# Tuning a minibinder against a Bacillales restriction endonuclease

Target sequence: MIYKDNFFAVAECKRYSKTNKVTRPDIQKFHSAIIDCKADKGFFITTGEFTKYAESYVLDKPIKLINGEKLVEMIQHGTKFGANSYMKNLLE

Starting binder sequence: HLSPEEQVRALGRQADRALRRLAPDPDQIPAATRVAQRIFDSLRDAPEGTPGADELLAQLVRVLILVGIGRERKAQ

The two are predicted to dock like this:
């Protein structure tokens, strides 16, 4: 299973409860990992939610945030992650 | 009844089978979608700190990526 089209994407997956939102520091660590892997884009995926500060942090970054509501939508309607994505096990 | 950890492990095996079947056979998209739904429901309800939950979420994402590719191929 390989998705290749001249760029490389990575994903980070964190299962947090409904009351434990993903914070800006969590995303900043992921941003550093994207740079270290030389990835072109990153996806941070959670079953929960992101804080407003985490959402603001990514506005000018190559990072897409996927919360639980978006995951449900993607499961039910099959929305893609941006056609040329590739998952790396190191970011599990 | 199964513990949360046992449920996560069992669903992990189901996800692995779905990935293997879906890769060679796009007619497996409905089955893979059903597995993805079961994984999401289990992760939504799991206690905080359930072992293996992050890894199971990663497997869910892999399933969704493969389903998306399969749908693109059918659209072409």
């Amino acid at each position: 299973m390989i998705y290749k089209d001249n760029f490389f994407a990575v994903a980070e997956c964190k299962r947090y409860s409904k009351t434990n939102k993903v914070t800006r520091p969590d995303i900043q660590k992921f941003h550093s990992a994207i740079i270290d892997c030389k990835a072109d884009k990153g996806f941070f995926i959670t079953t929960g939610e992101f804080t407003k500060y985490a959402e603001s942090y990514v506005l000018d970054k190559p990072i897409k945030l996927i919360n639980g509501e978006k995951l449900v939508e993607m499961i039910q309607h099959g929305t893609k992650f941006g056609a040329n994505s590739y998952m790396k096990n190191l970011l599990e | 009844h199964l513990s949360p950890e046992e449920q996560v492990r069992a669903l992990g095996r189901q996800a692995d089978r779905a990935l293997r079947r879906l890769a060679p056979d796009p007619d497996q998209i409905p089955a893979a979608t059903r597995v993805a739904q079961r994984i999401f429901d289990s992760l939504r309800d799991a206690p905080e700190g359930t072992p293996g939950a992050d890894e199971l979420l990663a497997q869910l994402v892999r399933v969704l990526i493969l389903v998306g590719i399969g749908r693109e191929r059918k659209a072409q």

The target is a restriction endonuclease from Bacillales, or possibly one domain of it. The site spans strand residues, including C13, K14 and I45, a helix carrying L71, V72, M74 and I75, and loop residues such as R15, S17 and T47.

The binder is a helical protein of 76 residues. Its second helix lies against the target helix, its third reaches across the strands, and the loop between them meets target R15, S17 and N20. Below, target residues are always labelled as such, and all others belong to the binder.

All structures and outcomes here are computed rather than measured, so read every effect on binding as a prediction. Each round mutates the current lead, beginning with the starting design.

## Round 1: D54L

Against the current lead, D54L likely loses on binding by a wide margin. D54, on the third helix, forms a salt bridge with target K14 and a hydrogen bond to the backbone of target R15. Leucine is similar in size but can make neither bond, which may explain why the variant has no reliable modelled pose.

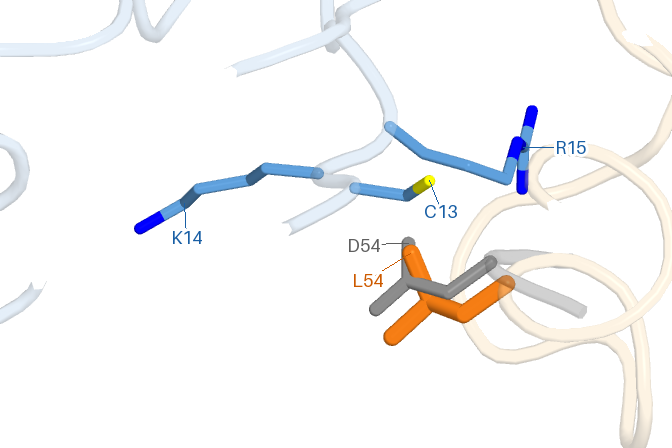
D54L beside target C13, K14 and R15, with the old side chain gray, the new one orange and target residues blue. Only one of the repeated predictions is pictured each time, with dashes for its possible hydrogen bonds; only those that persist from model to model count as bonds in the text.

## Round 2: D54G+R62A

In the presence of D54G+R62A, predicted binding appears greatly diminished. Glycine removes the carboxylate that pairs with target K14, while R62, further along the helix, has no stable contact to lose. The binder cannot be placed with confidence. Round 1 makes D54G the natural suspect, although the two mutations are not separated here.

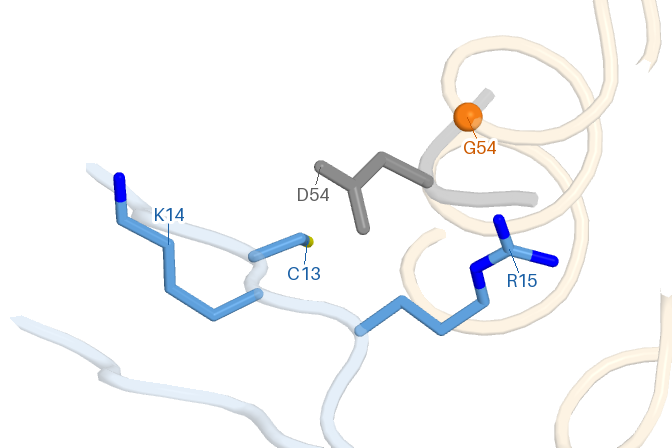
D54G with target C13, K14 and R15.

## Round 3: A36G

Introducing A36G is predicted to lower binding. A36, on the second helix, rests against target I75, which glycine only grazes. T33 also loses target I75, and F40 loses target T47. Removing a methyl group and making the helix more flexible plausibly loosens this whole face.

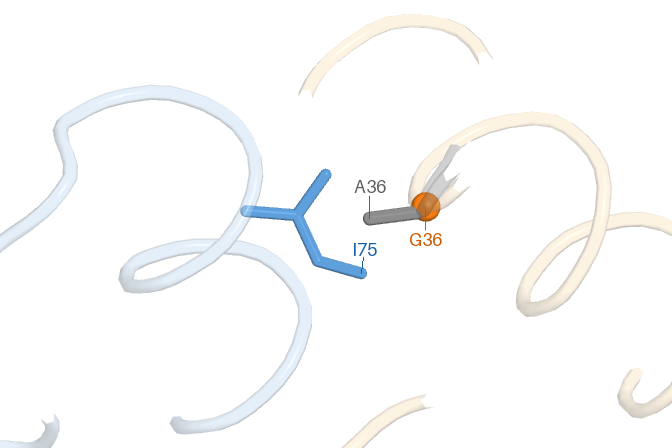
A36G with target I75.

## Round 4: L66F

The L66F variant is expected to keep the affinity of the current lead. Neither side chain at this third-helix position engages the target consistently. Elsewhere, E72 picks up target N84 while T33 lets go of target I75. The larger ring brings no clear advantage and is not carried forward.

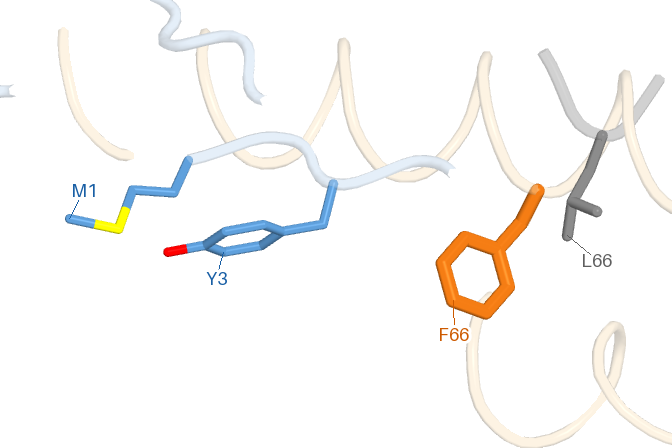
L66F with target M1 and Y3.

## Round 5: Q37M+P47G

The Q37M+P47G change seems to hurt predicted binding badly. In the current lead, Q37 leans on target I75, and the backbone of loop residue P47 hydrogen-bonds to target R15. Methionine removes a polar amide, and glycine frees a loop that proline restrains. Either could matter, and there is no dependable pose to tell them apart.

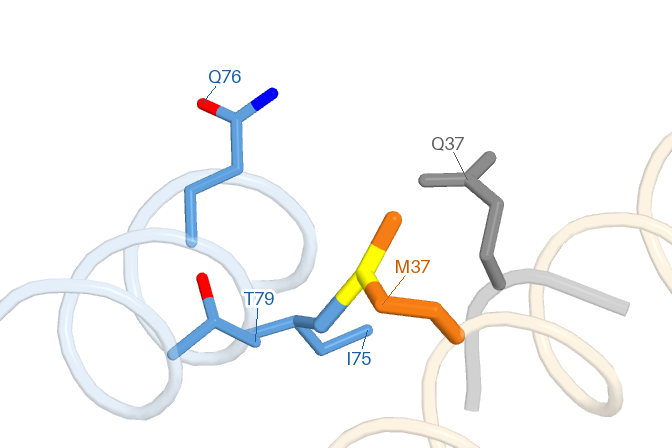
Q37M with target I75, Q76 and T79.

## Round 6: L19M+P47Q+R62W+R71S

Against the current lead, L19M+P47Q+R62W+R71S likely loses heavily on binding. R71, late in the third helix, hydrogen-bonds to the backbone of target H77 and touches target G78, probably beyond serine's reach. The loop again gives up its proline, while L19 and R62 have no lasting target contacts. The modelled complex is uncertain, and no single mutation can be blamed.

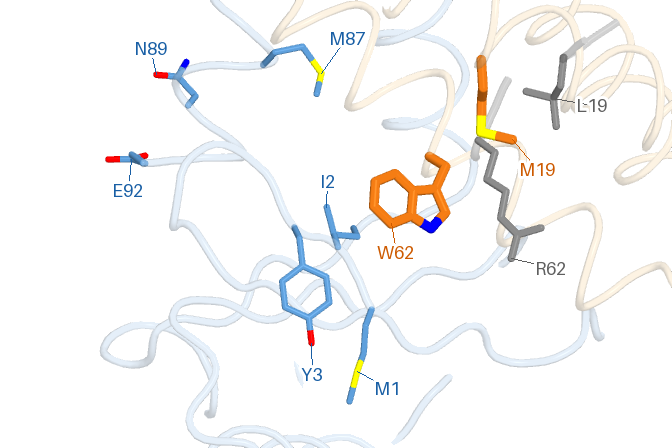
R62W and L19M with target M1, I2, Y3, M87, N89 and E92.

## Round 7: F40K+E72D

With F40K+E72D present, computed binding appears sharply diminished. F40, on the second helix, nestles among target T47, G68, L71, V72 and I75, whereas E72 merely brushes target A83. No convincing pose emerges. Putting a lysine charge into that largely nonpolar patch is the likelier cause, though it is not tested alone.

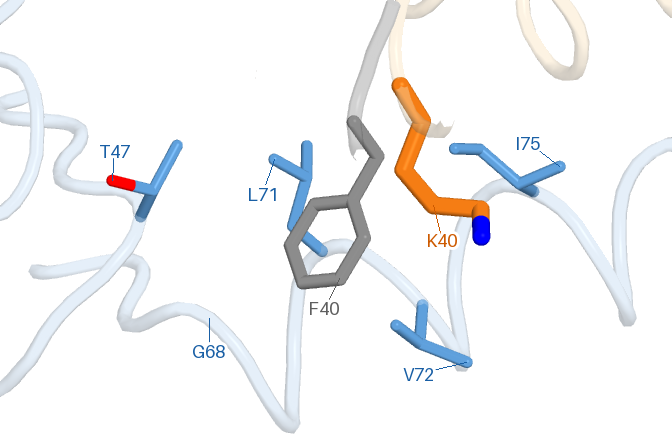
F40K with target T47, G68, L71, V72 and I75.

## Round 8: L66P

Introducing L66P is expected to lower binding drastically. L66 has no steady partner on the target and tolerates phenylalanine, yet with proline the binder finds no reliable placement. Proline lacks the backbone NH needed for helical hydrogen bonding, so it probably distorts the third helix.

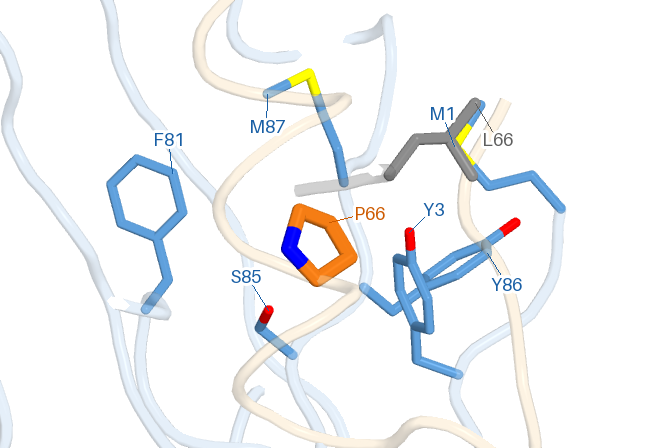
L66P laid onto the earlier design's pose, with target M1, Y3, F81, S85, Y86 and M87.

## Round 9: F40L+A53D+A58H+V61D

The F40L+A53D+A58H+V61D variant is predicted to lose much of its affinity. It gives up the aromatic ring at position 40 and alters the third helix where A53, A58 and V61 meet target R15, C13 and I45, respectively. Aspartate against isoleucine looks especially costly, but with four mutations and no trustworthy pose, that remains an inference.

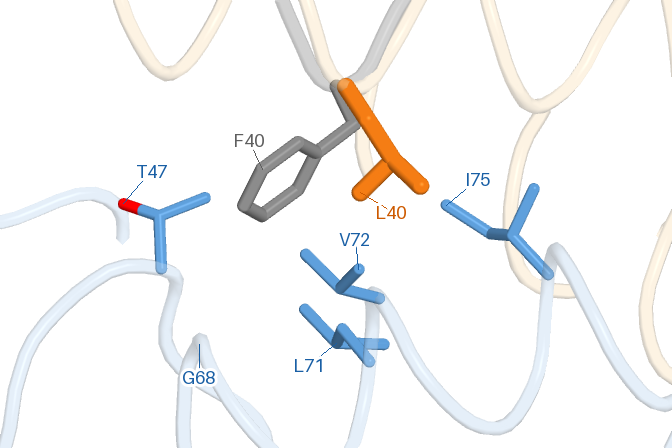
F40L laid onto the earlier design's pose, with target T47, G68, L71, V72 and I75.

## Round 10: L19V+A36V+A46L+E48V

The L19V+A36V+A46L+E48V change seems to hurt modelled binding severely. Valine cannot reproduce the side-chain hydrogen bonding of E48, whose partners are target S17 and N20. A36V adds bulk beside target I75, A46L enlarges a loop residue whose backbone binds target R15, and L19V alters the first helix. The pose is unresolved, as is each mutation's share of the loss. The starting design remains the current lead.

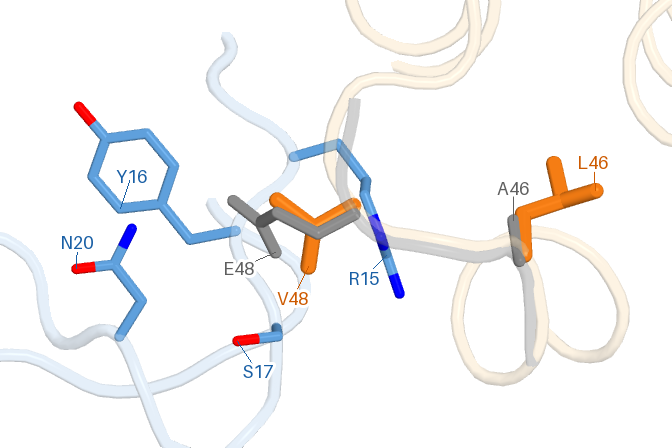
E48V and A46L laid onto the earlier design's pose, with target R15, Y16, S17 and N20.

## Round 11: V61W

Against the current lead, V61W likely wins on binding. Valine, in the middle of the third helix, reaches only target I45. Tryptophan keeps that contact and extends to target F43, I66, M74 and M87. Its broad indole ring appears to fill a hydrophobic hollow between the target's strands and helix that valine leaves open. This variant becomes the current lead.

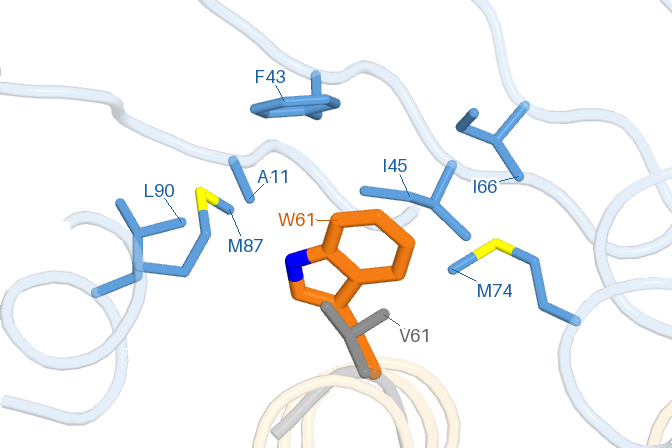
V61W with target A11, F43, I45, I66, M74, M87 and L90.

## Round 12: A36V

In the presence of A36V, predicted binding appears diminished. Valine still meets target I75, and W61 and I69 gain target L71 and M87, respectively. However, T33 loses target I75, F40 loses target G68, and E48 loses its bond to the backbone of target S17. The branched side chain may nudge the helix aside. Since glycine also does worse, alanine seems to offer a suitable size along with better helix stability.

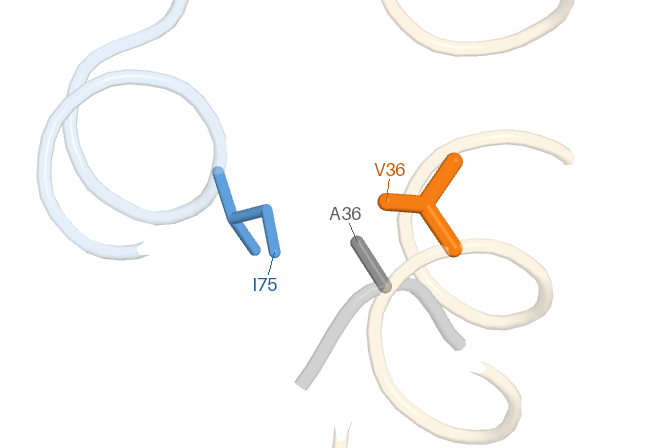
A36V with target I75.

## Round 13: D54M

Introducing D54M is predicted to lower binding. Methionine settles against target C13 but forfeits the salt bridge to target K14 and the hydrogen bond to target R15. L43 and R44 also lose contacts with target R15, and E48 loses its bond to the backbone of target S17. Together with round 1, this suggests that aspartate holds a wider polar network in place.

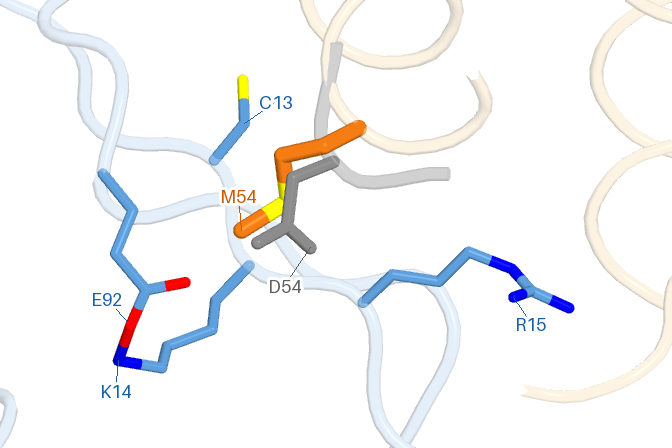
D54M with target C13, K14, R15 and E92.

## Round 14: L57Q

The L57Q variant is expected to lose a great deal of affinity. L57 sits at the heart of the interface, surrounded by target C13, K14, R15, I45, T46 and T47. Glutamine yields no credible pose, probably because burying its amide sacrifices hydrogen bonds to water without supplying good replacements.

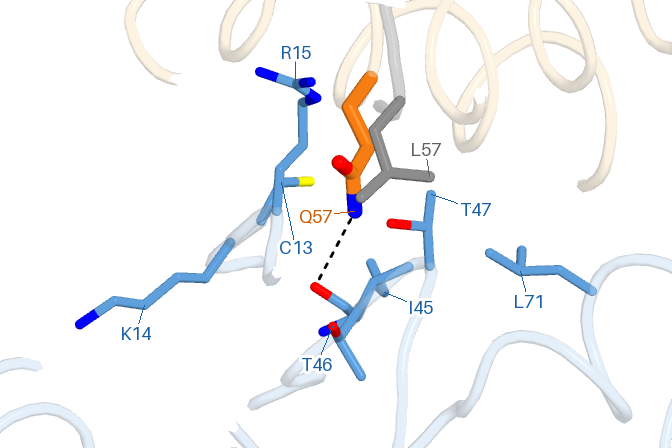
L57Q with target C13, K14, R15, I45, T46, T47 and L71.

## Round 15: A53S

The A53S change seems to do nothing to predicted binding. Early in the third helix, serine lies against target R15 just as alanine does, and its hydroxyl adds no hydrogen bond to the target. The current lead keeps alanine.

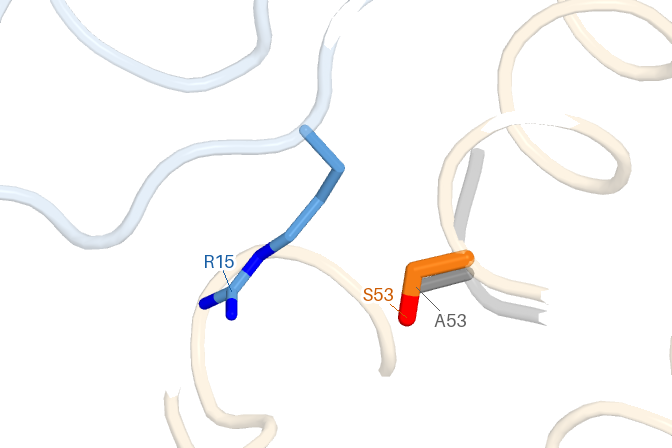
A53S with target R15.

## Round 16: R62F

Against the current lead, R62F likely loses on binding. Arginine has no persistent target contact here, and phenylalanine only skims target M1 and I2. I65 gains target I2, but T33 and A36 both part from target I75. The binder may shift at the expense of its second helix, although the local contacts alone do not explain the loss.

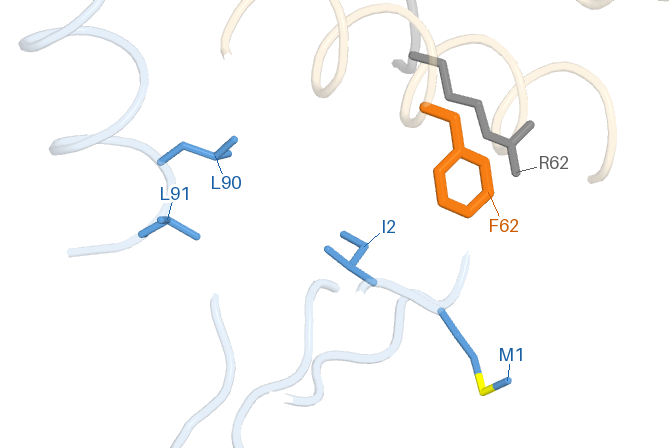
R62F with target M1, I2, L90 and L91.

## Round 17: F40Y+A46L

In the presence of F40Y+A46L, computed binding appears enhanced. Tyrosine preserves the ring's packing against target T47, L71, V72 and I75, though not target G68. L46 retains the backbone hydrogen bond to target R15, while E48 stops packing against target S17. These contacts do not account for the gain, and neither mutation can be credited alone. Both join W61 in the current lead.

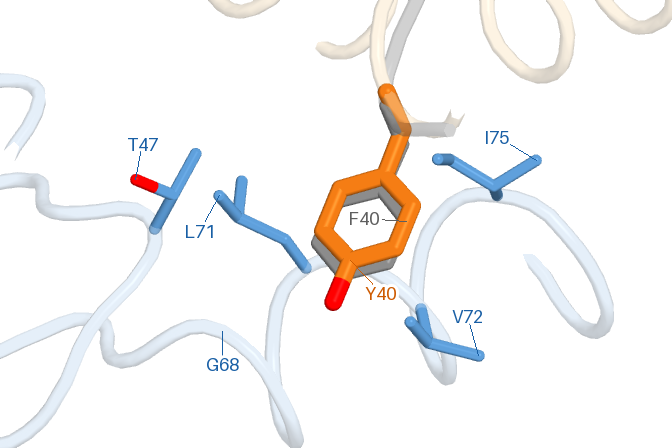
F40Y with target T47, G68, L71, V72 and I75.

## Round 18: Q7T+A53G+G70M+R73K

Introducing Q7T+A53G+G70M+R73K is predicted to raise binding. Positions 7, 70 and 73 have no sustained target contact before or after, and G53 scarcely reaches target R15. W61 regains a contact with target M87, while the hydrogen bonds from R44 to target R15 and from E48 to the backbone of target S17 disappear. Replacing G70 with methionine might steady the third helix, but the contacts leave the cause open. All four mutations are carried forward.

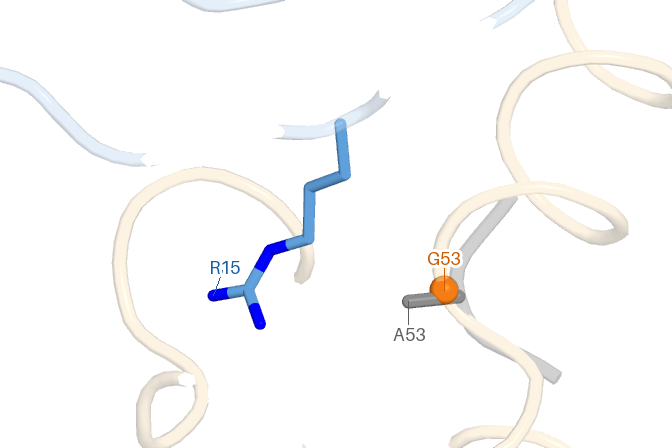
A53G with target R15.

## The final design

The best design overall comes from round 18. It carries Q7T+F40Y+A46L+A53G+V61W+G70M+R73K, has a confidently modelled interface, and is predicted to bind far better than the start.

Final binder sequence: HLSPEETVRALGRQADRALRRLAPDPDQIPAATRVAQRIYDSLRDLPEGTPGGDELLAQLWRVLILVGIMREKKAQ

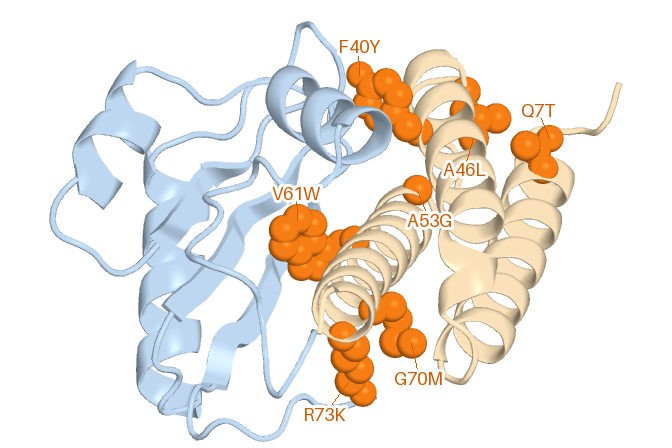
The final complex, with the target pale blue, the binder pale orange and side chains that differ from the start as orange spheres.

## What this target wants from a binder

The predictions favor a hydrophobic center on the third helix, with leucine at 57 against the target strands and tryptophan at 61 reaching target F43, I45, I66, M74 and M87. V61W is the only gain traced to a single mutation. On the second helix, they favor an aromatic ring at 40 against target L71, V72 and I75, and alanine at 36 over glycine or valine.

At the polar edge, they favor aspartate at 54 to pair with target K14, and a backbone that offers hydrogen bonds to target R15 from positions 43, 46 and 47. Small residues suit position 53. Keeping P47 and E48 is prudent, although both are changed only alongside other mutations.

The predictions argue against a nonpolar residue at 54, a polar one at 57, phenylalanine at 62 and proline within the third helix. Charges at 40 and 61 also look unfavorable, on the weaker evidence of combined mutations.